Engineer: The target is a bacterial hydrogenase formation chaperone of the HypC/HybG/HupF family: MCLAIPGELVSIDASGVMPMGVVRFAGVSRTVCLACTPEARVGDYVVVHAGYAMAVVDAAAAQETLALLGQ

The starting nanobody, numbered sequentially along its chain, is: QLQLVESGGGLVQAGGSLRLSCTASGFTIAMGWFRQGPGKEREFVASIIVDDGSTYYADSVKGRFTISRDNAKNTLYLQMNSLKSEDTAVYYCAAGTIQYIRPQMTVEDYNYWGKGTRVTVSS

Analyst: Every structure and binding outcome discussed here comes from computational prediction rather than measurement.

Engineer: The first variant has threonine in place of the binder's Ile101, which forms a backbone hydrogen bond with target Val10 and rests against Val10 and Gly43. Is that predicted to enhance affinity, reduce it or leave it alone?

Analyst: To reduce it greatly. No reliable bound arrangement emerges. Threonine keeps isoleucine's branched shape but is smaller and more polar, so it probably covers this nonpolar patch poorly.

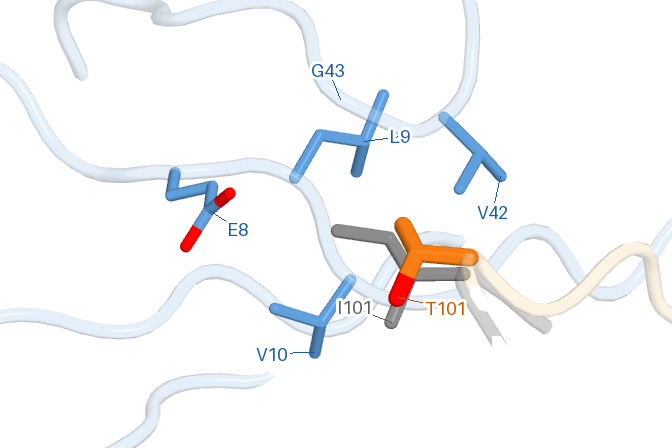
Threonine in place of Ile101, with the old side chain gray, the new one orange, and target residues including Val10, Val42 and Gly43 blue. Each close-up shows one of several predicted models, with close polar atoms joined by dashes; a bond that most other predictions lack is treated as absent in the text.

Engineer: The binder's Ile98 lies against target Asp13. With tyrosine in place of Ile98, is the modelled binder stronger or weaker than the starting design?

Analyst: Much weaker, and its position on the target becomes uncertain. The large ring may be hard to fit between binder residues 97 and 99, which both hydrogen-bond to the target's backbone.

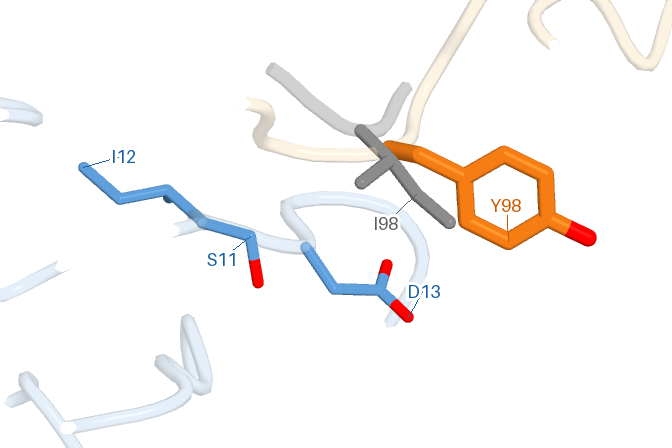
Tyrosine in place of Ile98, overlaid on the earlier design's pose beside target Ser11, Ile12 and Asp13.

Engineer: The binder's Phe27 contacts target Ala14. Is predicted binding preserved, improved or reduced with leucine in place of Phe27?

Analyst: Preserved. Leucine only grazes Ala14, which suggests that the ring's fuller contact contributes little. With no clear gain, phenylalanine stays.

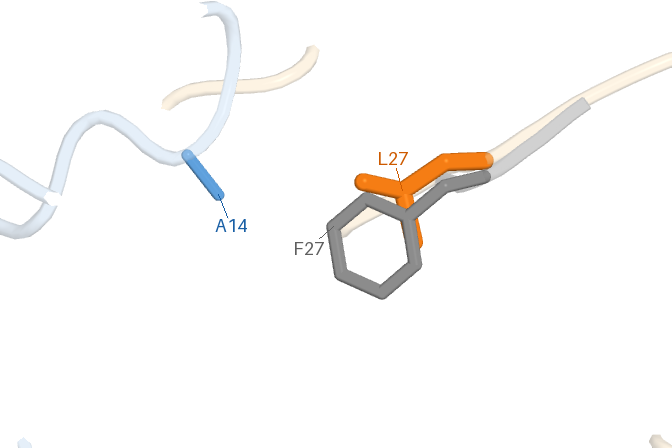
Leucine in place of Phe27, shown with target Ala14.

Engineer: The binder's Gln99 makes a backbone hydrogen bond with target Ile12 and sits against Val42. How would you categorise tryptophan in place of Gln99: affinity-enhancing, affinity-reducing or affinity-neutral?

Analyst: Strongly affinity-reducing in the predictions, which give no dependable complex. Tryptophan has the same backbone groups to offer, but its double ring may crowd the surface around Val42 and hold the chains apart.

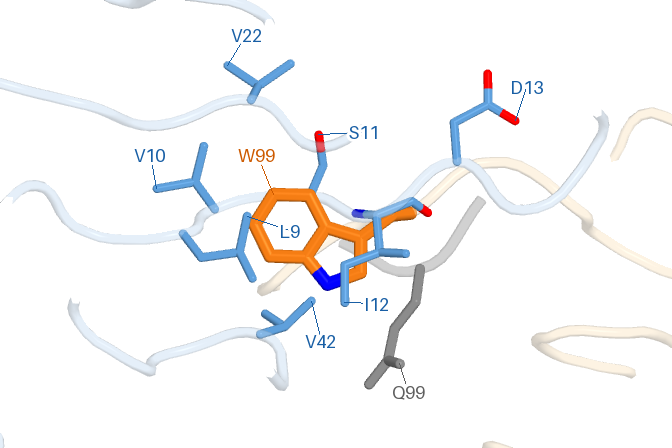
Tryptophan in place of Gln99, superimposed on the earlier design's pose among target residues including Val10, Ile12 and Val42.

Engineer: What about methionine in place of Gln99, at that same contact with target Ile12 and Val42? Should we expect a stronger binder than the start, or a weaker one?

Analyst: A far weaker one is expected, with no well-defined placement. Methionine is close to glutamine in size, so bulk alone cannot explain this position. The polar amide may matter, although glutamine's contacts do not show how.

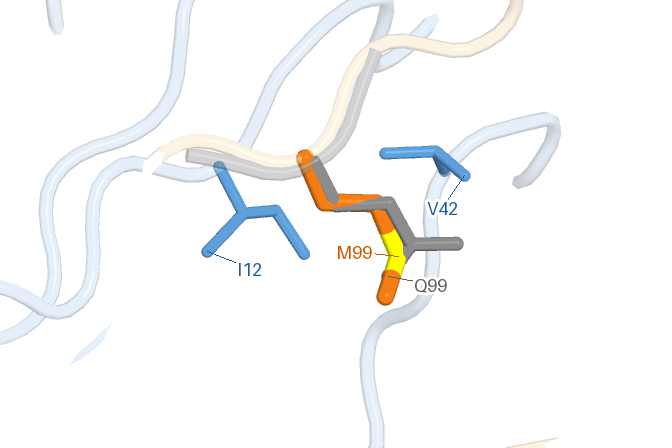
Methionine in place of Gln99, with target Ile12 and Val42.

Engineer: Back at the binder position that touches target Asp13, does methionine in place of Ile98 preserve, improve or reduce binding?

Analyst: It sharply reduces predicted binding and leaves the complex unresolved. Like tyrosine, methionine lacks isoleucine's branch at the beta carbon, the side-chain atom next to the backbone. Such branching favors an extended chain, and it may help this stretch line up with the target's strand.

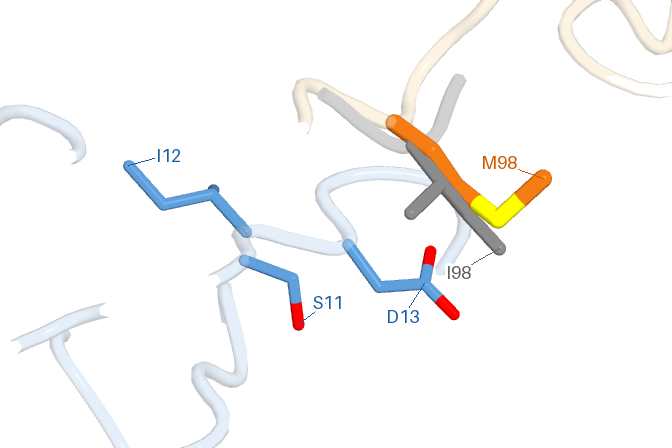
Methionine in place of Ile98, with target Ser11, Ile12 and Asp13.

Engineer: The binder's Thr97 shares a backbone hydrogen bond with Ala14 and touches Ser15, both in a target loop. Does aspartate in place of Thr97 impair binding?

Analyst: Yes, predicted binding is severely impaired, and no convincing interface remains. One possible cause is repulsion between the new negative charge and the target's nearby Asp13.

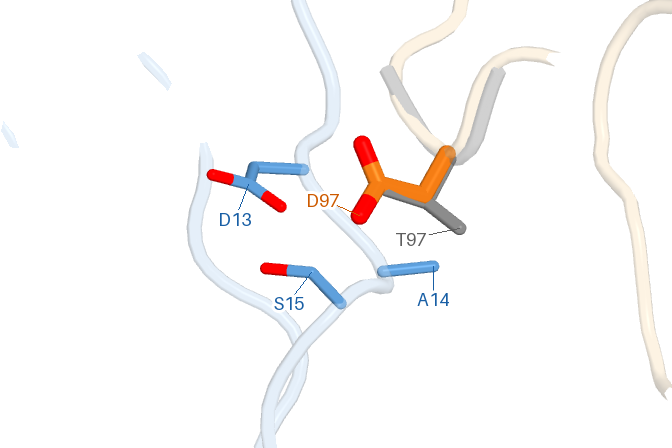
Aspartate in place of Thr97, overlaid on the earlier design's pose beside target Asp13, Ala14 and Ser15.

Engineer: The binder's Asp51 forms a salt bridge with Arg41, in another target loop. Is asparagine in place of Asp51 enhancing, reducing or neutral for computed affinity?

Analyst: About neutral, so aspartate stays. Asparagine rests against Arg41 without the salt bridge. Elsewhere, binder Ile29 gains contact with target Ile12, while binder Tyr100 loses its contact with target Ser11. The charge pair appears dispensable.

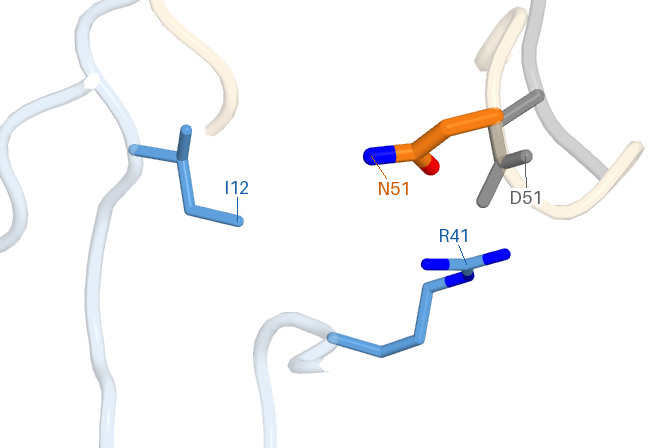
Asparagine in place of Asp51, with target Ile12 and Arg41.

Engineer: Take glutamate in place of Asp51, again replacing the partner of target Arg41. Which describes it better, a stronger predicted binder than the start or a weaker one?

Analyst: Neither; it is roughly equivalent and is not carried forward. The longer side chain keeps the salt bridge and also lies against Arg41. Together with the asparagine result, this suggests a tolerant position.

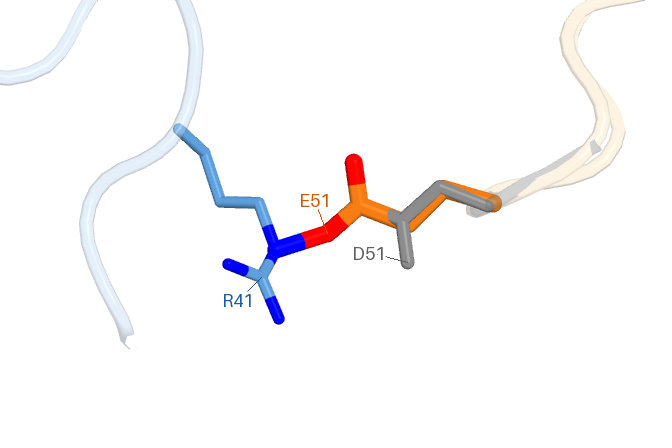
Glutamate in place of Asp51, shown with target Arg41.

Engineer: Next is arginine in place of Ile101, the binder residue that bonds to target Val10 and contacts Gly43. Is binding preserved, improved or reduced?

Analyst: Heavily reduced, according to the predictions, with no trustworthy bound position. Arginine brings a long, charged side chain to a largely nonpolar spot. Since the smaller threonine also fares badly, the site seems to need a hydrophobic group of about isoleucine's size.

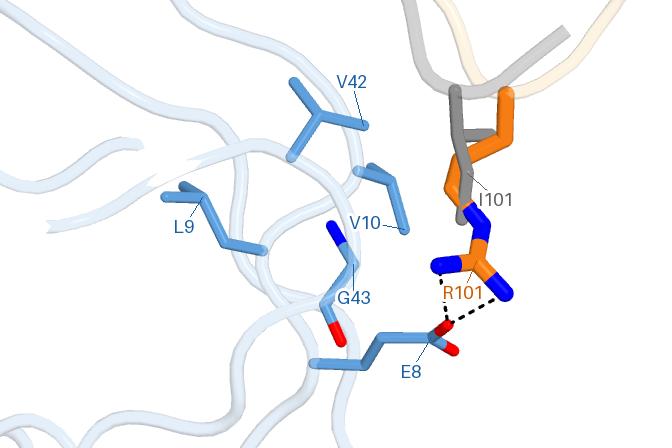
Arginine in place of Ile101, with target residues including Glu8, Val10, Val42 and Gly43.

Engineer: Is binding impaired by tyrosine in place of Thr97, where the binder meets target Ala14 and Ser15?

Analyst: Yes, modelled binding is far poorer, and the nanobody cannot be placed with any assurance. Tyrosine is uncharged, so the explanation offered for aspartate does not apply. Its broad, rigid ring may simply fit badly against the loop.

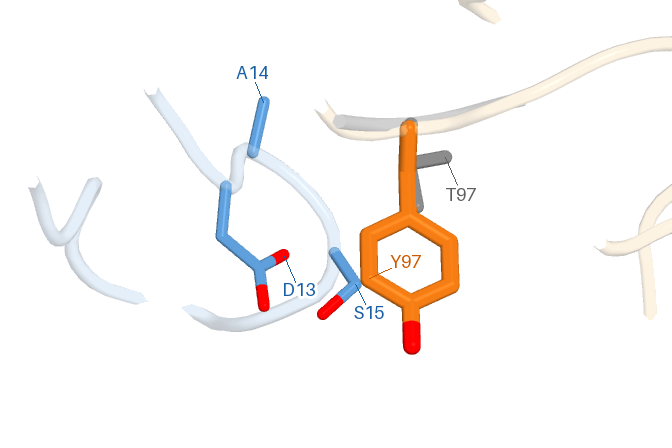
Tyrosine in place of Thr97, superimposed on the earlier design's pose near target Asp13, Ala14 and Ser15.

Engineer: At the same contact with target Ala14 and Ser15, how does asparagine in place of Thr97 rate: affinity-enhancing, affinity-reducing or affinity-neutral?

Analyst: Affinity-neutral, as computed. It keeps both the backbone bond to Ala14 and the contact with Ser15. Asparagine is nearly aspartate's shape without the charge, which supports the idea that charge is aspartate's problem. The starting nanobody remains the best design so far.

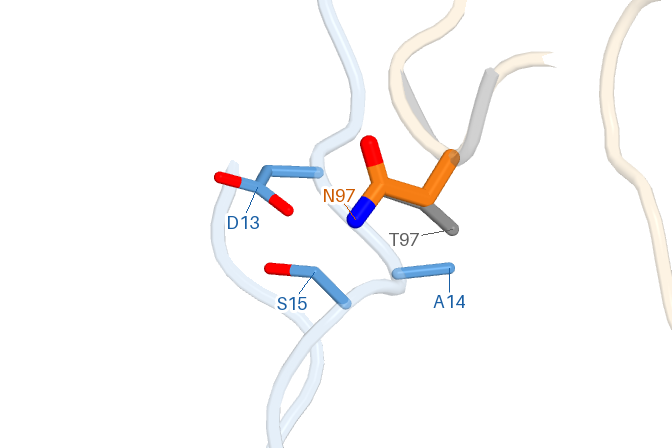
Asparagine in place of Thr97, with target Asp13, Ala14 and Ser15.

Engineer: The binder's Ile29 only brushes target Ile12. Does leucine in place of Ile29 make a stronger binder or a weaker one?

Analyst: A stronger one is predicted, and it becomes the best design so far. Leucine settles against both Ile12 and Ala14 of the target. It is the same size as isoleucine but branches farther from the backbone, which probably brings its methyl groups closer to this hydrophobic surface.

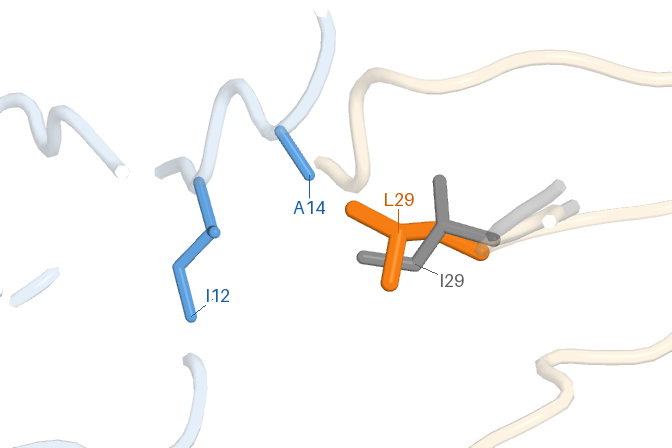
Leucine in place of Ile29, with target Ile12 and Ala14.

Engineer: With Leu29 carried forward, consider aspartate in place of Tyr100, a binder residue that lies against target Ser11. Is predicted binding preserved, improved or reduced?

Analyst: Greatly reduced, with no clear docking arrangement, so tyrosine stays. The replacement removes a broad ring and adds a negative charge beside a target strand bearing Glu8 and Asp13. Either change could be responsible.

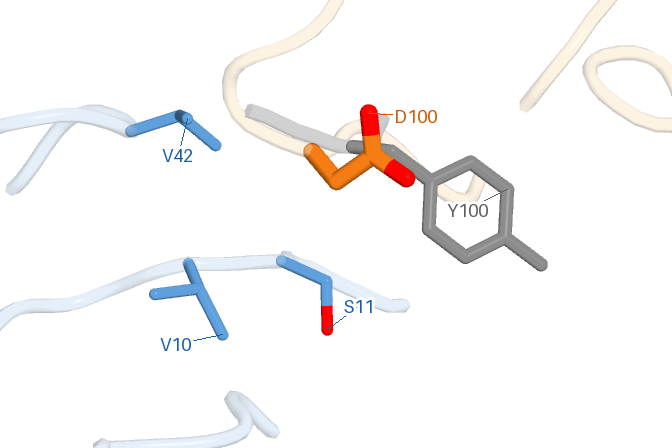
Aspartate in place of Tyr100, with target Val10, Ser11 and Val42.

Engineer: The binder's threonine at the target's Ala14 and Ser15 is still in place. Does arginine in place of Thr97 impair binding?

Analyst: Not at all; predicted binding is enhanced, and Arg97 joins Leu29 in the best design so far. The backbone bond to Ala14 and the contact with Ser15 persist, so the contacts do not explain the gain. A flexible chain may fit where tyrosine's ring cannot, and a positive charge may suit nearby target Asp13, though no salt bridge to it appears.

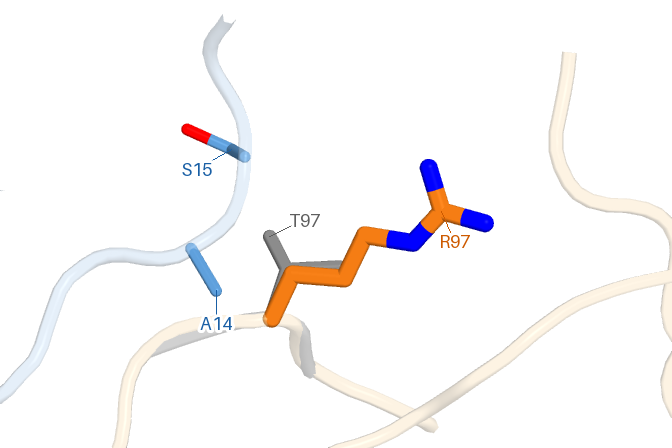
Arginine in place of Thr97, with target Ala14 and Ser15.

Engineer: Aspartate in place of Tyr100 comes up again, now alongside Arg97, replacing the ring that touches target Ser11. Is it enhancing, reducing or neutral in this setting?

Analyst: Strongly reducing for computed affinity, and again the complex is poorly defined. The added positive charge on the binder does not rescue it, so the loss may involve more than overall charge. Tyr100 is retained.

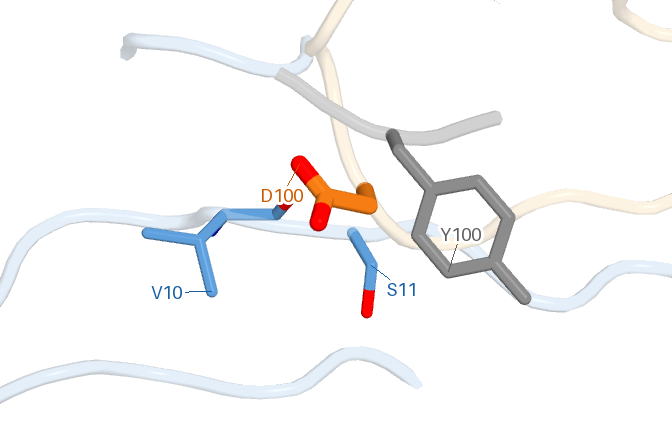
Aspartate in place of Tyr100, overlaid on the earlier design's pose beside target Val10 and Ser11.

Engineer: The binder's Gly96 has no consistent contact with the target. With serine in place of Gly96, is the variant a stronger or a weaker binder than the best design so far?

Analyst: A stronger one in the predictions, so Ser96 is kept along with Leu29 and Arg97. Serine makes no lasting contact either, leaving no direct explanation. It is less flexible than glycine and may steady the binding stretch that follows it.

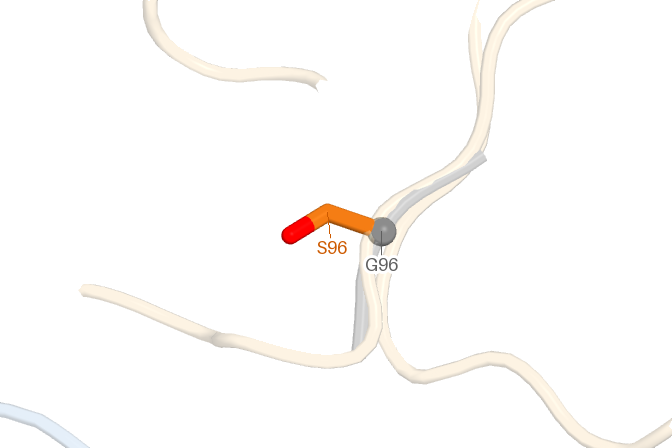
Serine in place of Gly96, with no target residue near enough to be drawn.

Engineer: In that design, is binding preserved, improved or reduced by valine in place of Ile98, the binder's contact with target Asp13?

Analyst: It is predicted to be preserved, and isoleucine stays. Valine still touches Asp13. It shares the beta branch that methionine and tyrosine lack, which strengthens the inference that shape near the backbone matters here.

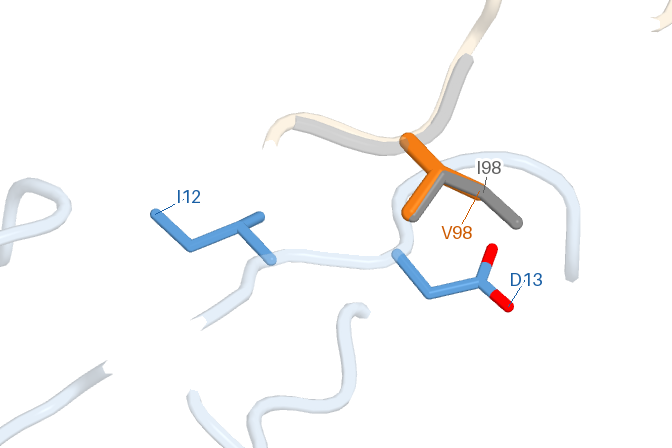
Valine in place of Ile98, with target Ile12 and Asp13.

Engineer: The binder's Gln99 still pairs with the backbone of target Ile12 and contacts Val42. Is binding impaired by arginine in place of Gln99?

Analyst: Yes, expected binding falls steeply, and no credible bound arrangement is found. A long, charged side chain probably suits those hydrophobic neighbors poorly. With tryptophan and methionine also disfavored, glutamine's combination of moderate size and uncharged polarity seems to be what fits.

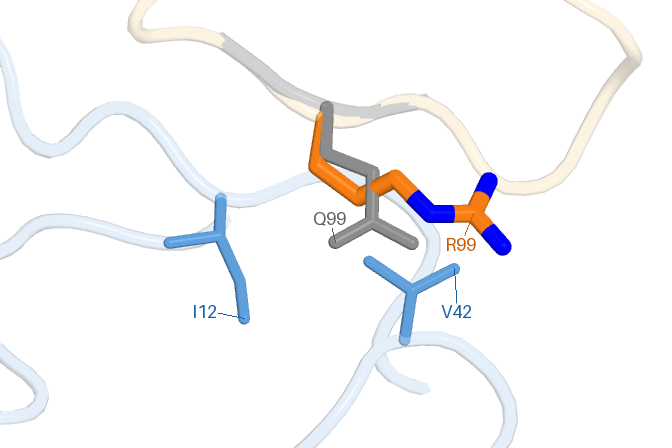
Arginine in place of Gln99, with target Ile12 and Val42.

Engineer: Which design is best overall?

Analyst: The one with leucine in place of Ile29, serine in place of Gly96 and arginine in place of Thr97. Its predicted binding is far better than the starting design's, and its interface is modelled with confidence. Its sequence is: QLQLVESGGGLVQAGGSLRLSCTASGFTLAMGWFRQGPGKEREFVASIIVDDGSTYYADSVKGRFTISRDNAKNTLYLQMNSLKSEDTAVYYCAASRIQYIRPQMTVEDYNYWGKGTRVTVSS

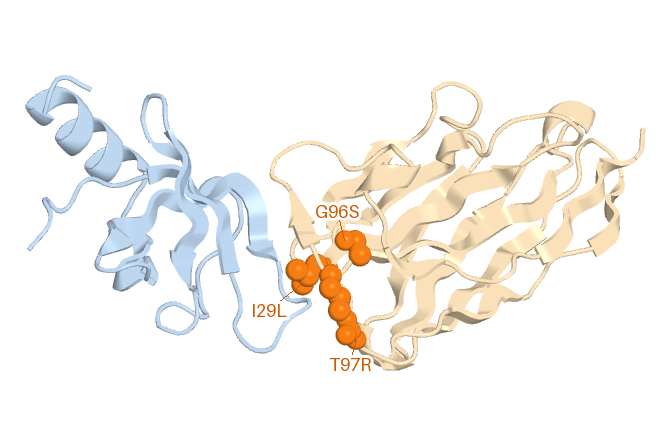
The whole final complex, with the target pale blue, the binder pale orange and the side chains that differ from the start as orange spheres.

Engineer: What does this target want from a binder?

Analyst: The predictions favor an extended stretch, binder residues 97 to 101, running along a target strand and into the adjoining loop. Backbone hydrogen bonds join binder Arg97 to target Ala14, Gln99 to Ile12, and Ile101 to Val10, but the side chains appear to decide whether that pairing holds.

Position 101 favors hydrophobic isoleucine, which in the final design contacts target Glu8, Val10 and Val42. Position 100 favors tyrosine against target Ser11, though aspartate is the only comparison. Position 99 favors glutamine against target Val42, and position 98 a beta-branched isoleucine or valine beside target Asp13. At 97, next to target Ser15, arginine does best, while threonine and asparagine are tolerated.

Around that core, the predictions prefer leucine at 29, against target Ile12, and serine at 96, whose benefit seems indirect. Positions 27 and 51 accept conservative replacements with little effect. The choices to avoid, on these predictions, are aspartate at 97 or 100, large rings at 97, 98 or 99, methionine at 98 or 99, arginine at 99, and polar or charged side chains such as threonine and arginine at 101.